Client: My target is a sigma factor from Clostridium, possibly just one domain of it. The site mixes hydrophobic side chains with asparagines and long, positively charged residues. How does a minibinder cover the greasy parts while satisfying the polar ones?

Target: MDFDYIESLVCKCKNGDMISKEKLANEFRPLIINISNRTFIDGYDRNDLKNECYQSLFKCVSLYNLEKHKFVAYATNAIKNNINDLIKHVRTRSSTNGDDALSLHADVE

Starting binder: MSILELMDLLDKVEEDKYDEQIEKIAKLIKKDMGLDEEEKEDMVKFVKMMMYAQFGDEKIAKEAAKIVKEVLFN

Modelled complex:
């Protein structure tokens, strides 16, 4: 991964380049796939979590100041924080402490 | 171990001890996460991204990725 390359992709995404948008998404796939496949949140399937992560990524593109040269750190933290906020929100909505001792493997209960 | 717990462990990695700390973390990943071959490759890239995000040093990120790959595939 060349991090000057990622900064250039973000610049092109801000300018509306859809090819760069796809390339940026592909660069973050290892992060997003590991989060979406290995996080369990009641009411969210893997595609829901994947979409949440990509929405966070492209919100970061919109807000990012190119002079900072730290997009990977910025976006990684934003994605992590969004997922943590979803976990807290769902747990706060639960009126009972459900015994959800389910396996953390996405395929197995 | 959850992926968020793994990210927290990676955030605590020290720049001057990263090689031994990453090896220890990689052994935990291998033991606790039950990764198939594709997931191991994704995990190697994930750790590389996390280390670059933390230190801004591509040499550290590449070496950490190498350590994780060696542990997960052996």
């Amino acid at each position: 991964m060349d991090f000057d390359y990622i900064e250039s992709l973000v610049c092109k995404c801000k300018n509306g380049d859809m090819i760069s948008k796809e390339k940026l998404a592909n660069e973050f796939r290892p992060l997003i796939i590991n989060i979406s496949n290995r996080t369990f949140i009641d009411g969210y399937d893997r595609n829901d979590l994947k979409n949440e992560c990509y929405q966070s990524l492209f919100k970061c593109v919109s807000l990012y100041n190119l002079e900072k040269h730290k997009f990977v750190a910025y976006a990684t933290n934003a994605i992590k924080n969004n997922i943590n906020d979803l976990i807290k929100h769902v747990r706060t909505r639960s009126s009972t402490n459900g015994d959800d001792a389910l396996s953390l493997h996405a395929d197995v209960e | 171990m959850s992926i968020l717990e793994l990210m927290d462990l990676l955030d605590k990695v020290e720049e001057d001890k990263y090689d031994e700390q990453i090896e220890k973390i990689a052994k935990l990943i291998k033991k606790d996460m039950g990764l198939d071959e594709e997931e191991k490759e994704d995990m190697v890239k994930f750790v590389k991204m996390m280390m670059y995000a933390q230190f801004g040093d591509e040499k550290i990120a590449k070496e950490a990725a190498k350590i994780v790959k060696e542990v997960l595939f052996n």

Consultant: That depends on the side chain at each position. All structures and outcomes here come from computational prediction, not measurement. Each variant is compared with the parent, the best design so far, and mutations always refer to the binder.

Client: Take M33F+L35M. Both loop residues only graze the target's Arg38.

Consultant: This scores far above the start and becomes the parent. Phe33 rests against Arg38, while Met35 still only grazes it and the binder's Glu39 loses its salt bridge there. An aromatic face suits arginine's flat guanidinium group, a plausible explanation, though neither mutation is tested alone.

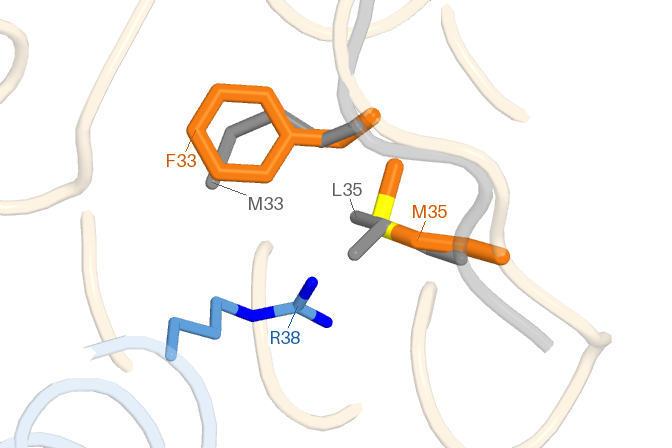
M33F+L35M beside target Arg38, with old side chains gray, new ones orange and target residues blue. In every panel, a dashed line is a polar contact in that particular model; the description keeps to bonds found in a majority of the models.

Client: What about K45W? Lys45, in helix 3, lies against the target's Pro30.

Consultant: Predicted binding is much weaker. Tryptophan reaches target Met1 and Glu27 as well as Pro30, but the binder's Ala53 loses target Val72. The bulky ring may shift the helix.

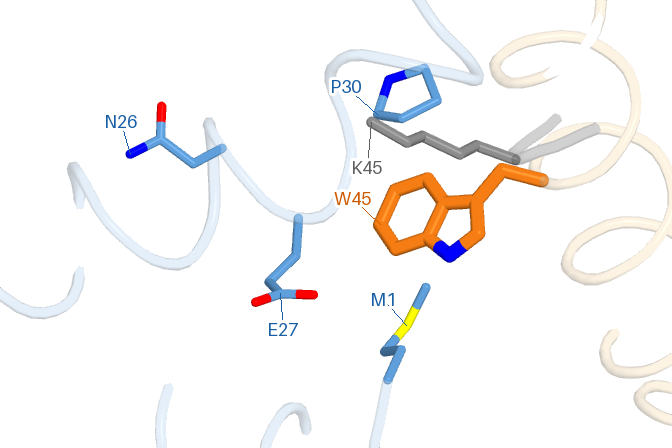
K45W with target Met1, Asn26, Glu27 and Pro30.

Client: And I3W+E39D+M49W+A53W? On the target, Ile3 contacts Asn34 and Arg38, Glu39 skims Arg38, Met49 meets Met1 and Phe28, and Ala53 meets Val72 and Thr76.

Consultant: It scores far below the parent, and the binder cannot be placed reliably. Three tryptophans probably overcrowd the interface, but no single mutation can be blamed.

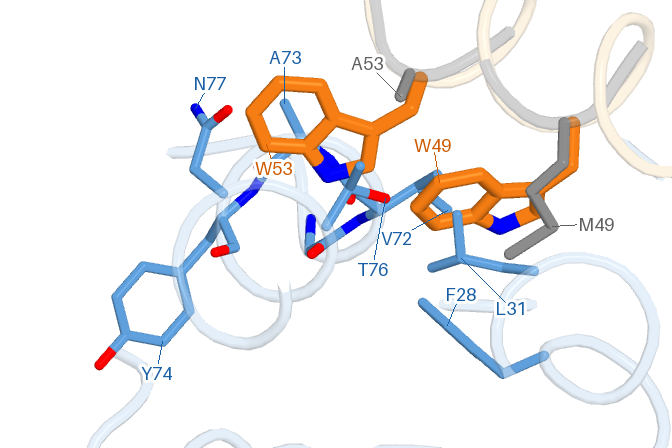
M49W and A53W, overlaid on the parent's pose, near target Phe28, Leu31, Val72 and Thr76.

Client: In helix 1, Asp11 forms a salt bridge with the target's Lys80. What does D11Q do?

Consultant: The modelled interaction gets stronger, and Gln11 is carried forward. It hydrogen-bonds to both Asn77 and Lys80 of the target. The longer amide seems able to serve two partners, while the binder's Asp8 still offers Lys80 a negative charge.

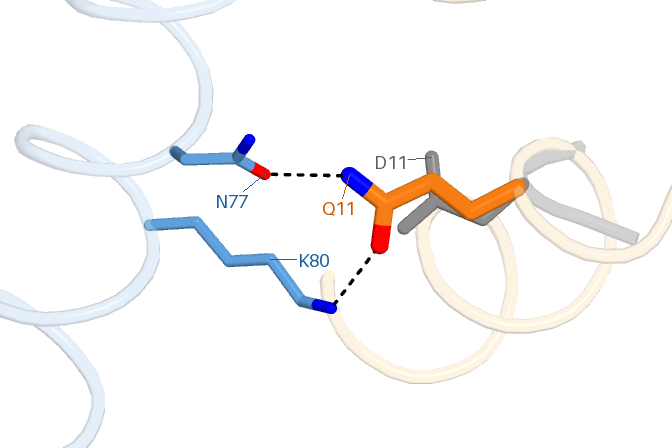
D11Q with target Asn77 and Lys80.

Client: How about M35Y+Y52V? Met35 brushes target Arg38. Tyr52, in helix 3, contacts target Met1, Phe3 and Val72 and hydrogen-bonds to the Phe3 backbone.

Consultant: Predicted binding is far weaker. Tyr35 settles against Arg38, but Val52 retains only the side contact with Phe3. Losing tyrosine's broad ring and hydroxyl likely outweighs any gain in the loop.

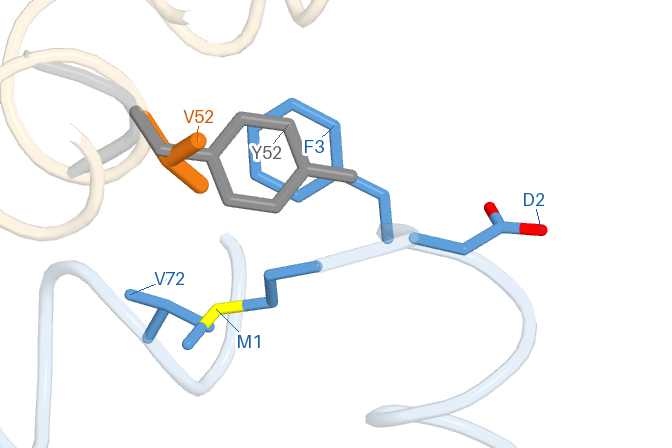
Y52V with target Met1, Asp2, Phe3 and Val72.

Client: Consider D8N+M43Y+M49S+A53V. Asp8 pairs with target Lys80, and Met43 skims Asn34 and Arg38. Met49 covers target Met1 and Phe28, and Ala53 meets Val72, Ala73 and Thr76.

Consultant: This falls far below the parent, with no trustworthy placement. Removing a charge, shrinking a hydrophobic residue and enlarging two others could each contribute.

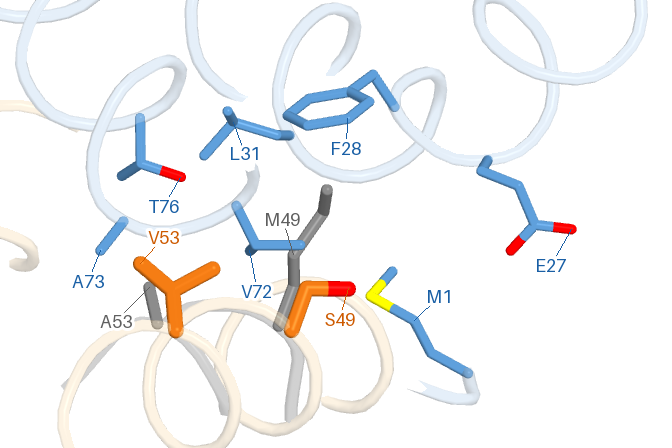
M49S and A53V, overlaid on the parent's pose, near target Met1, Phe28, Val72 and Thr76.

Client: What of M7F+Q11I? Met7, in helix 1, lies against target Ile35 and Lys80, and Gln11 bonds to Asn77 and Lys80.

Consultant: The modelled interaction gets much weaker. Phe7 adds target Leu31, but Ile11 has no lasting partner, and the binder's Ala53 leaves target Thr76. Isoleucine cannot replace the amide's hydrogen bonds, which may be much of the cost.

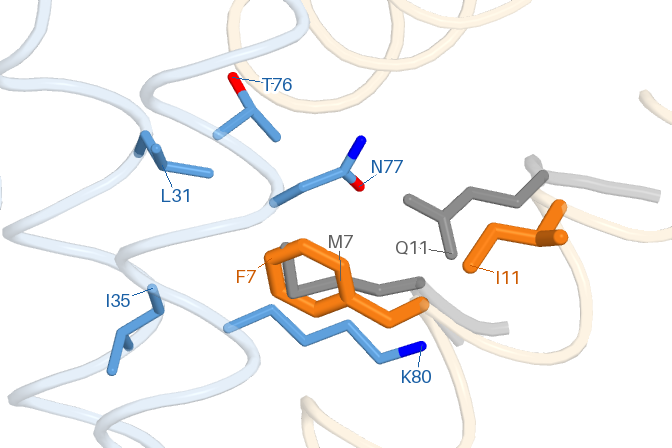
M7F+Q11I with target Leu31, Ile35, Asn77 and Lys80.

Client: And M7L+V47T? Met7 has those same contacts, while Val47 makes no consistent contact with the target.

Consultant: It scores far below the parent. Leu7 keeps Lys80 but loses Ile35, and Ala53 again leaves Thr76, although the Glu39 salt bridge returns. Leucine may lack methionine's flexible reach. Thr47 stays off the target but could disturb the binder's own packing.

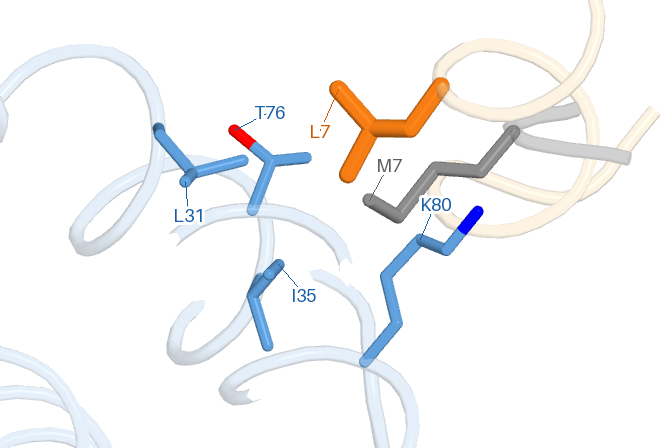
M7L with target Leu31, Ile35, Thr76 and Lys80.

Client: Leu4, in helix 1, touches the target's Ile83. How does L4F fare?

Consultant: Predicted binding is weaker, even though Phe4 reaches target Thr39, Lys80, Ile83, Asn84 and Ile87. The contacts don't explain this loss; touching more residues need not mean fitting better.

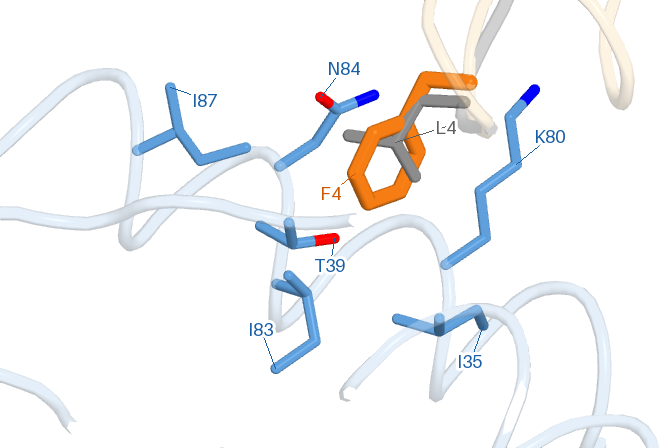
L4F with target Thr39, Lys80, Ile83, Asn84 and Ile87.

Client: What happens with F33I+E39M? Phe33 leans on target Arg38, which Glu39 only skims.

Consultant: The modelled interaction gets far weaker. Ile33 loses Arg38, Met39 remains marginal, and the binder's Ile3 loses target Ile35. The arginine is left with neither the ring nor the nearby acid, and both may matter.

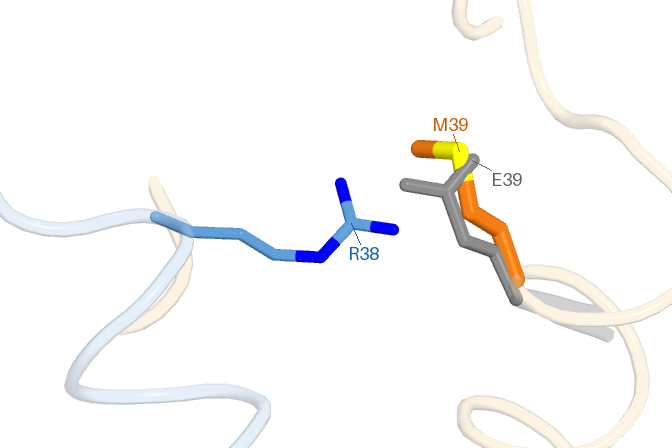
E39M beside target Arg38.

Client: Take L4M+M7E+M43D+F46Y. On the target, Leu4 meets Ile83, Met7 meets Ile35 and Lys80, Met43 grazes Asn34 and Arg38, and Phe46 rests on Leu31 and Asn34.

Consultant: This scores far below the parent. Asp43 bonds with Asn34 and Arg38, Tyr46 keeps its partners, Met4 moves to target Ile87, and Glu7 trades Ile35 for a hydrogen bond to target Asn84. However, the Asp8–Lys80 and Gln11–Asn77 links disappear. The new polar contacts seem to come at the price of displacing helix 1.

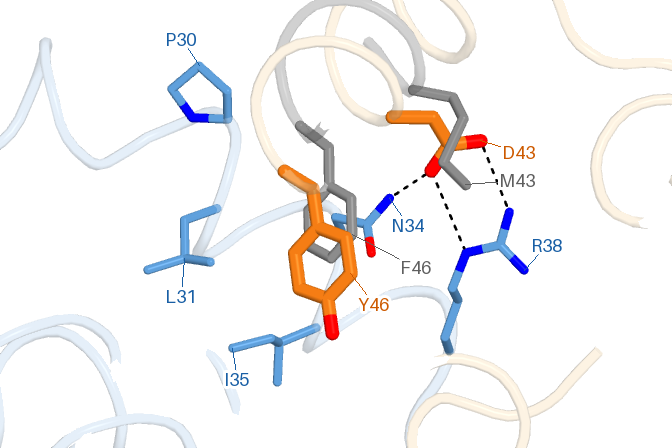
F46Y and M43D with target Leu31, Asn34 and Arg38.

Client: And L28E+K48E+E58S+K59E? Leu28 and Lys59 have no regular target contact. Lys48, in helix 3, brushes target Met1, and Glu58, in helix 4, sits near the target's similarly charged Asp2.

Consultant: Predicted binding is stronger, so all four enter the parent. Glu48 hydrogen-bonds to the Met1 backbone and lies against Met1 and target Phe3. Ser58 just reaches Phe3, while Glu28 and Glu59 stay off the target. The new bond and relief of charge repulsion are likely contributors, though neither is isolated.

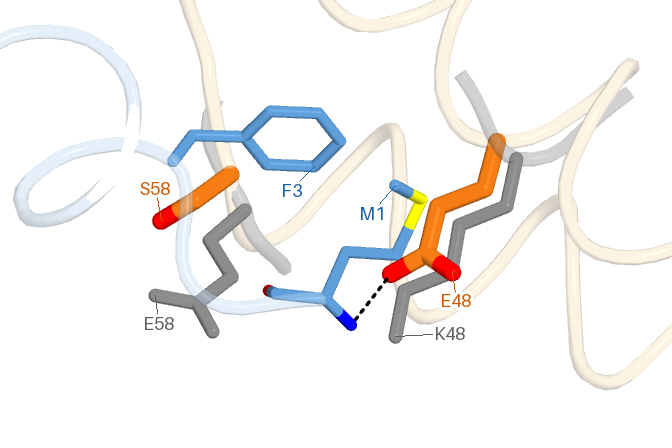
K48E and E58S with target Met1 and Phe3.

Client: What about D8R? Asp8 has its salt bridge to target Lys80.

Consultant: The modelled interaction gets weaker. Arg8 finds no stable partner, and Gln11 loses both hydrogen bonds. A positive charge beside Lys80 probably unsettles this whole polar cluster.

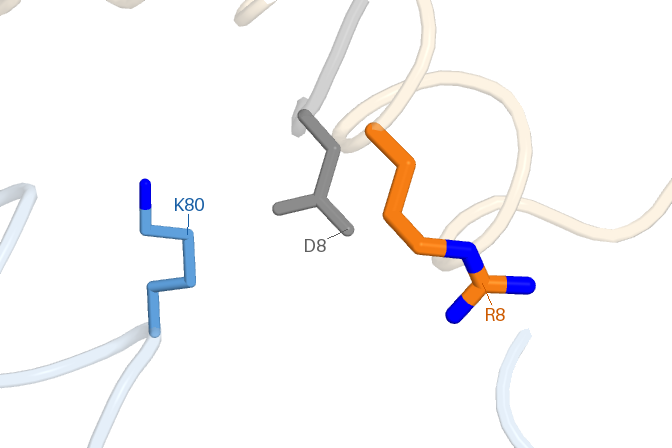
D8R beside target Lys80.

Client: Consider I3T+K45N. Ile3, in helix 1, contacts target Asn34, Ile35 and Arg38; Lys45 lies along target Met1 and Pro30.

Consultant: Predicted binding is much weaker. Thr3 hydrogen-bonds to the backbone of Asn34 and Arg38, but Asn45 keeps only Pro30. The binder's Met7 loses Ile35, and Gln11 loses Asn77. These shorter side chains may give up more nonpolar contact than the new bonds repay.

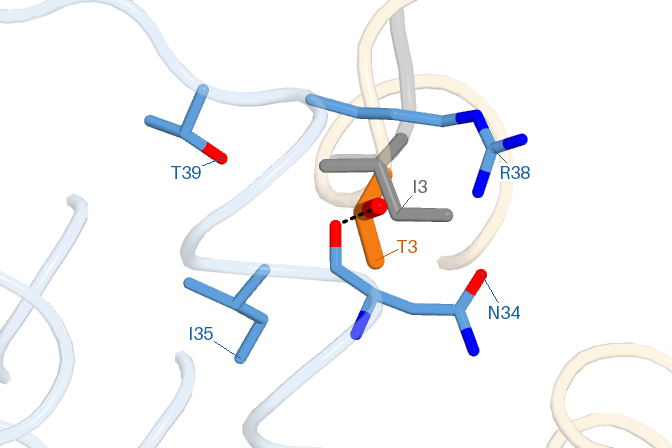
I3T with target Asn34, Ile35, Arg38 and Thr39.

Client: How does L4K+F33W+M50F+S58A do? Leu4 contacts target Ile83 and Phe33 contacts Arg38. Met50 grazes target Leu31 and Thr76, and Ser58 grazes Phe3.

Consultant: It scores below the parent. Trp33 keeps Arg38 and Ala58 closes on Phe3, while Lys4 shifts to target Asn84 and Phe50 meets Lys80. The Asp8–Lys80 and Gln11–Asn77 links break, perhaps because a new charge and a new ring intrude near the lysine.

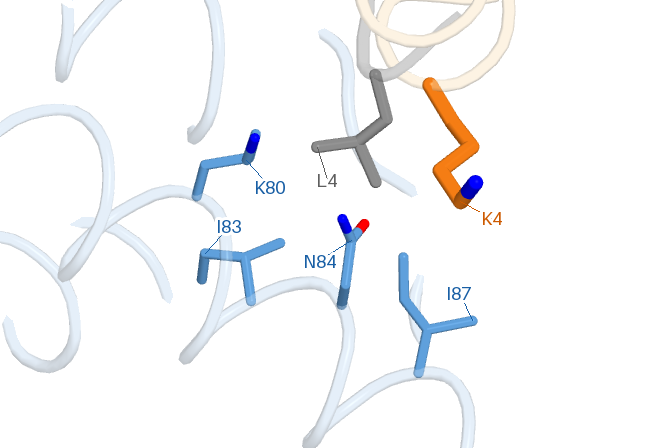
L4K with target Lys80, Ile83, Asn84 and Ile87.

Client: And I3N+M7D+A53M+A61I? On the target, Ile3 covers Asn34, Ile35 and Arg38, Met7 meets Ile35 and Lys80, Ala53 meets Val72, Ala73 and Thr76, and Ala61 touches Phe3.

Consultant: The modelled interaction gets far weaker. Asn3 and Ile61 lose their contacts, Met53 keeps only Thr76, and Asp7 takes over the Lys80 salt bridge from Asp8. Polar residues probably suit the Ile35 patch poorly, and the alanine sites may lack room.

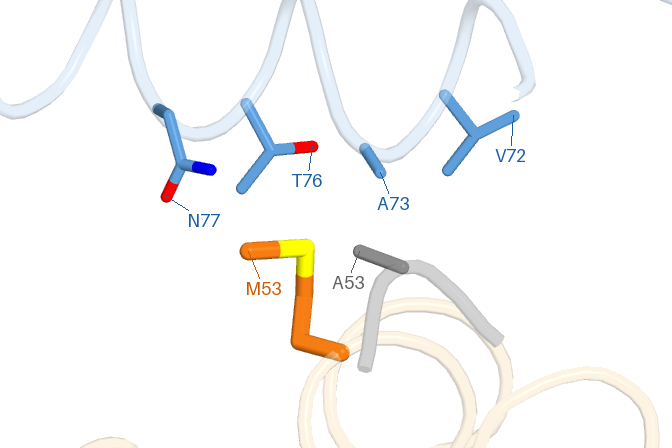
A53M with target Val72, Ala73, Thr76 and Asn77.

Client: Which design comes out best overall?

Consultant: The one carrying M33F+L35M, D11Q and L28E+K48E+E58S+K59E. It scores far above the start, and its interface is predicted with confidence.

Final binder: MSILELMDLLQKVEEDKYDEQIEKIAKEIKKDFGMDEEEKEDMVKFVEMMMYAQFGDSEIAKEAAKIVKEVLFN

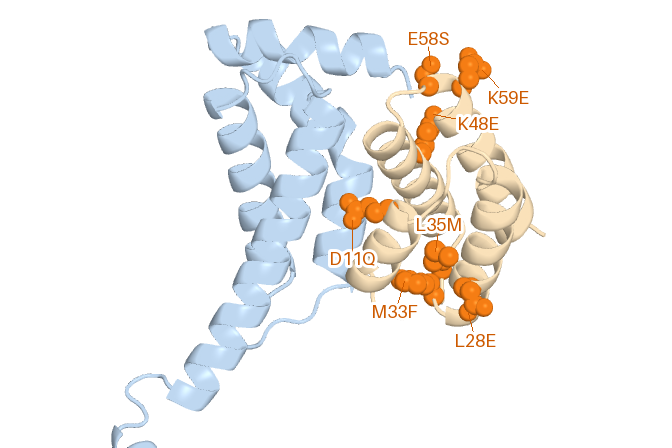
The whole final complex, target pale blue and binder pale orange, with side chains that differ from the start as orange spheres.

Client: So what does this target want from a binder?

Consultant: In helix 1, the predictions favor nonpolar Ile3 and Met7 over target Ile35, and Leu4 against Ile83. The target's Lys80 is best served by an acid at binder position 8 and glutamine at 11, which also reaches Asn77. An aromatic residue at 33 appears to suit target Arg38.

Along helix 3, they favor slender Lys45 over target Pro30, Met49 on Phe28, Tyr52 against Phe3 and Val72, and little Ala53 beside Val72, Ala73 and Thr76. Glu48 engages the target's first residues. Asp42 pairs with target Arg29 and Phe46 covers Leu31, though neither is tested alone.

The predictions argue against extra bulk at binder positions 4, 45 and 53, positive charge facing target Lys80, polar replacements over Ile35, and probably an acid beside Asp2. The evidence is firmest at positions 4, 8, 11 and 45, where mutations are tested singly.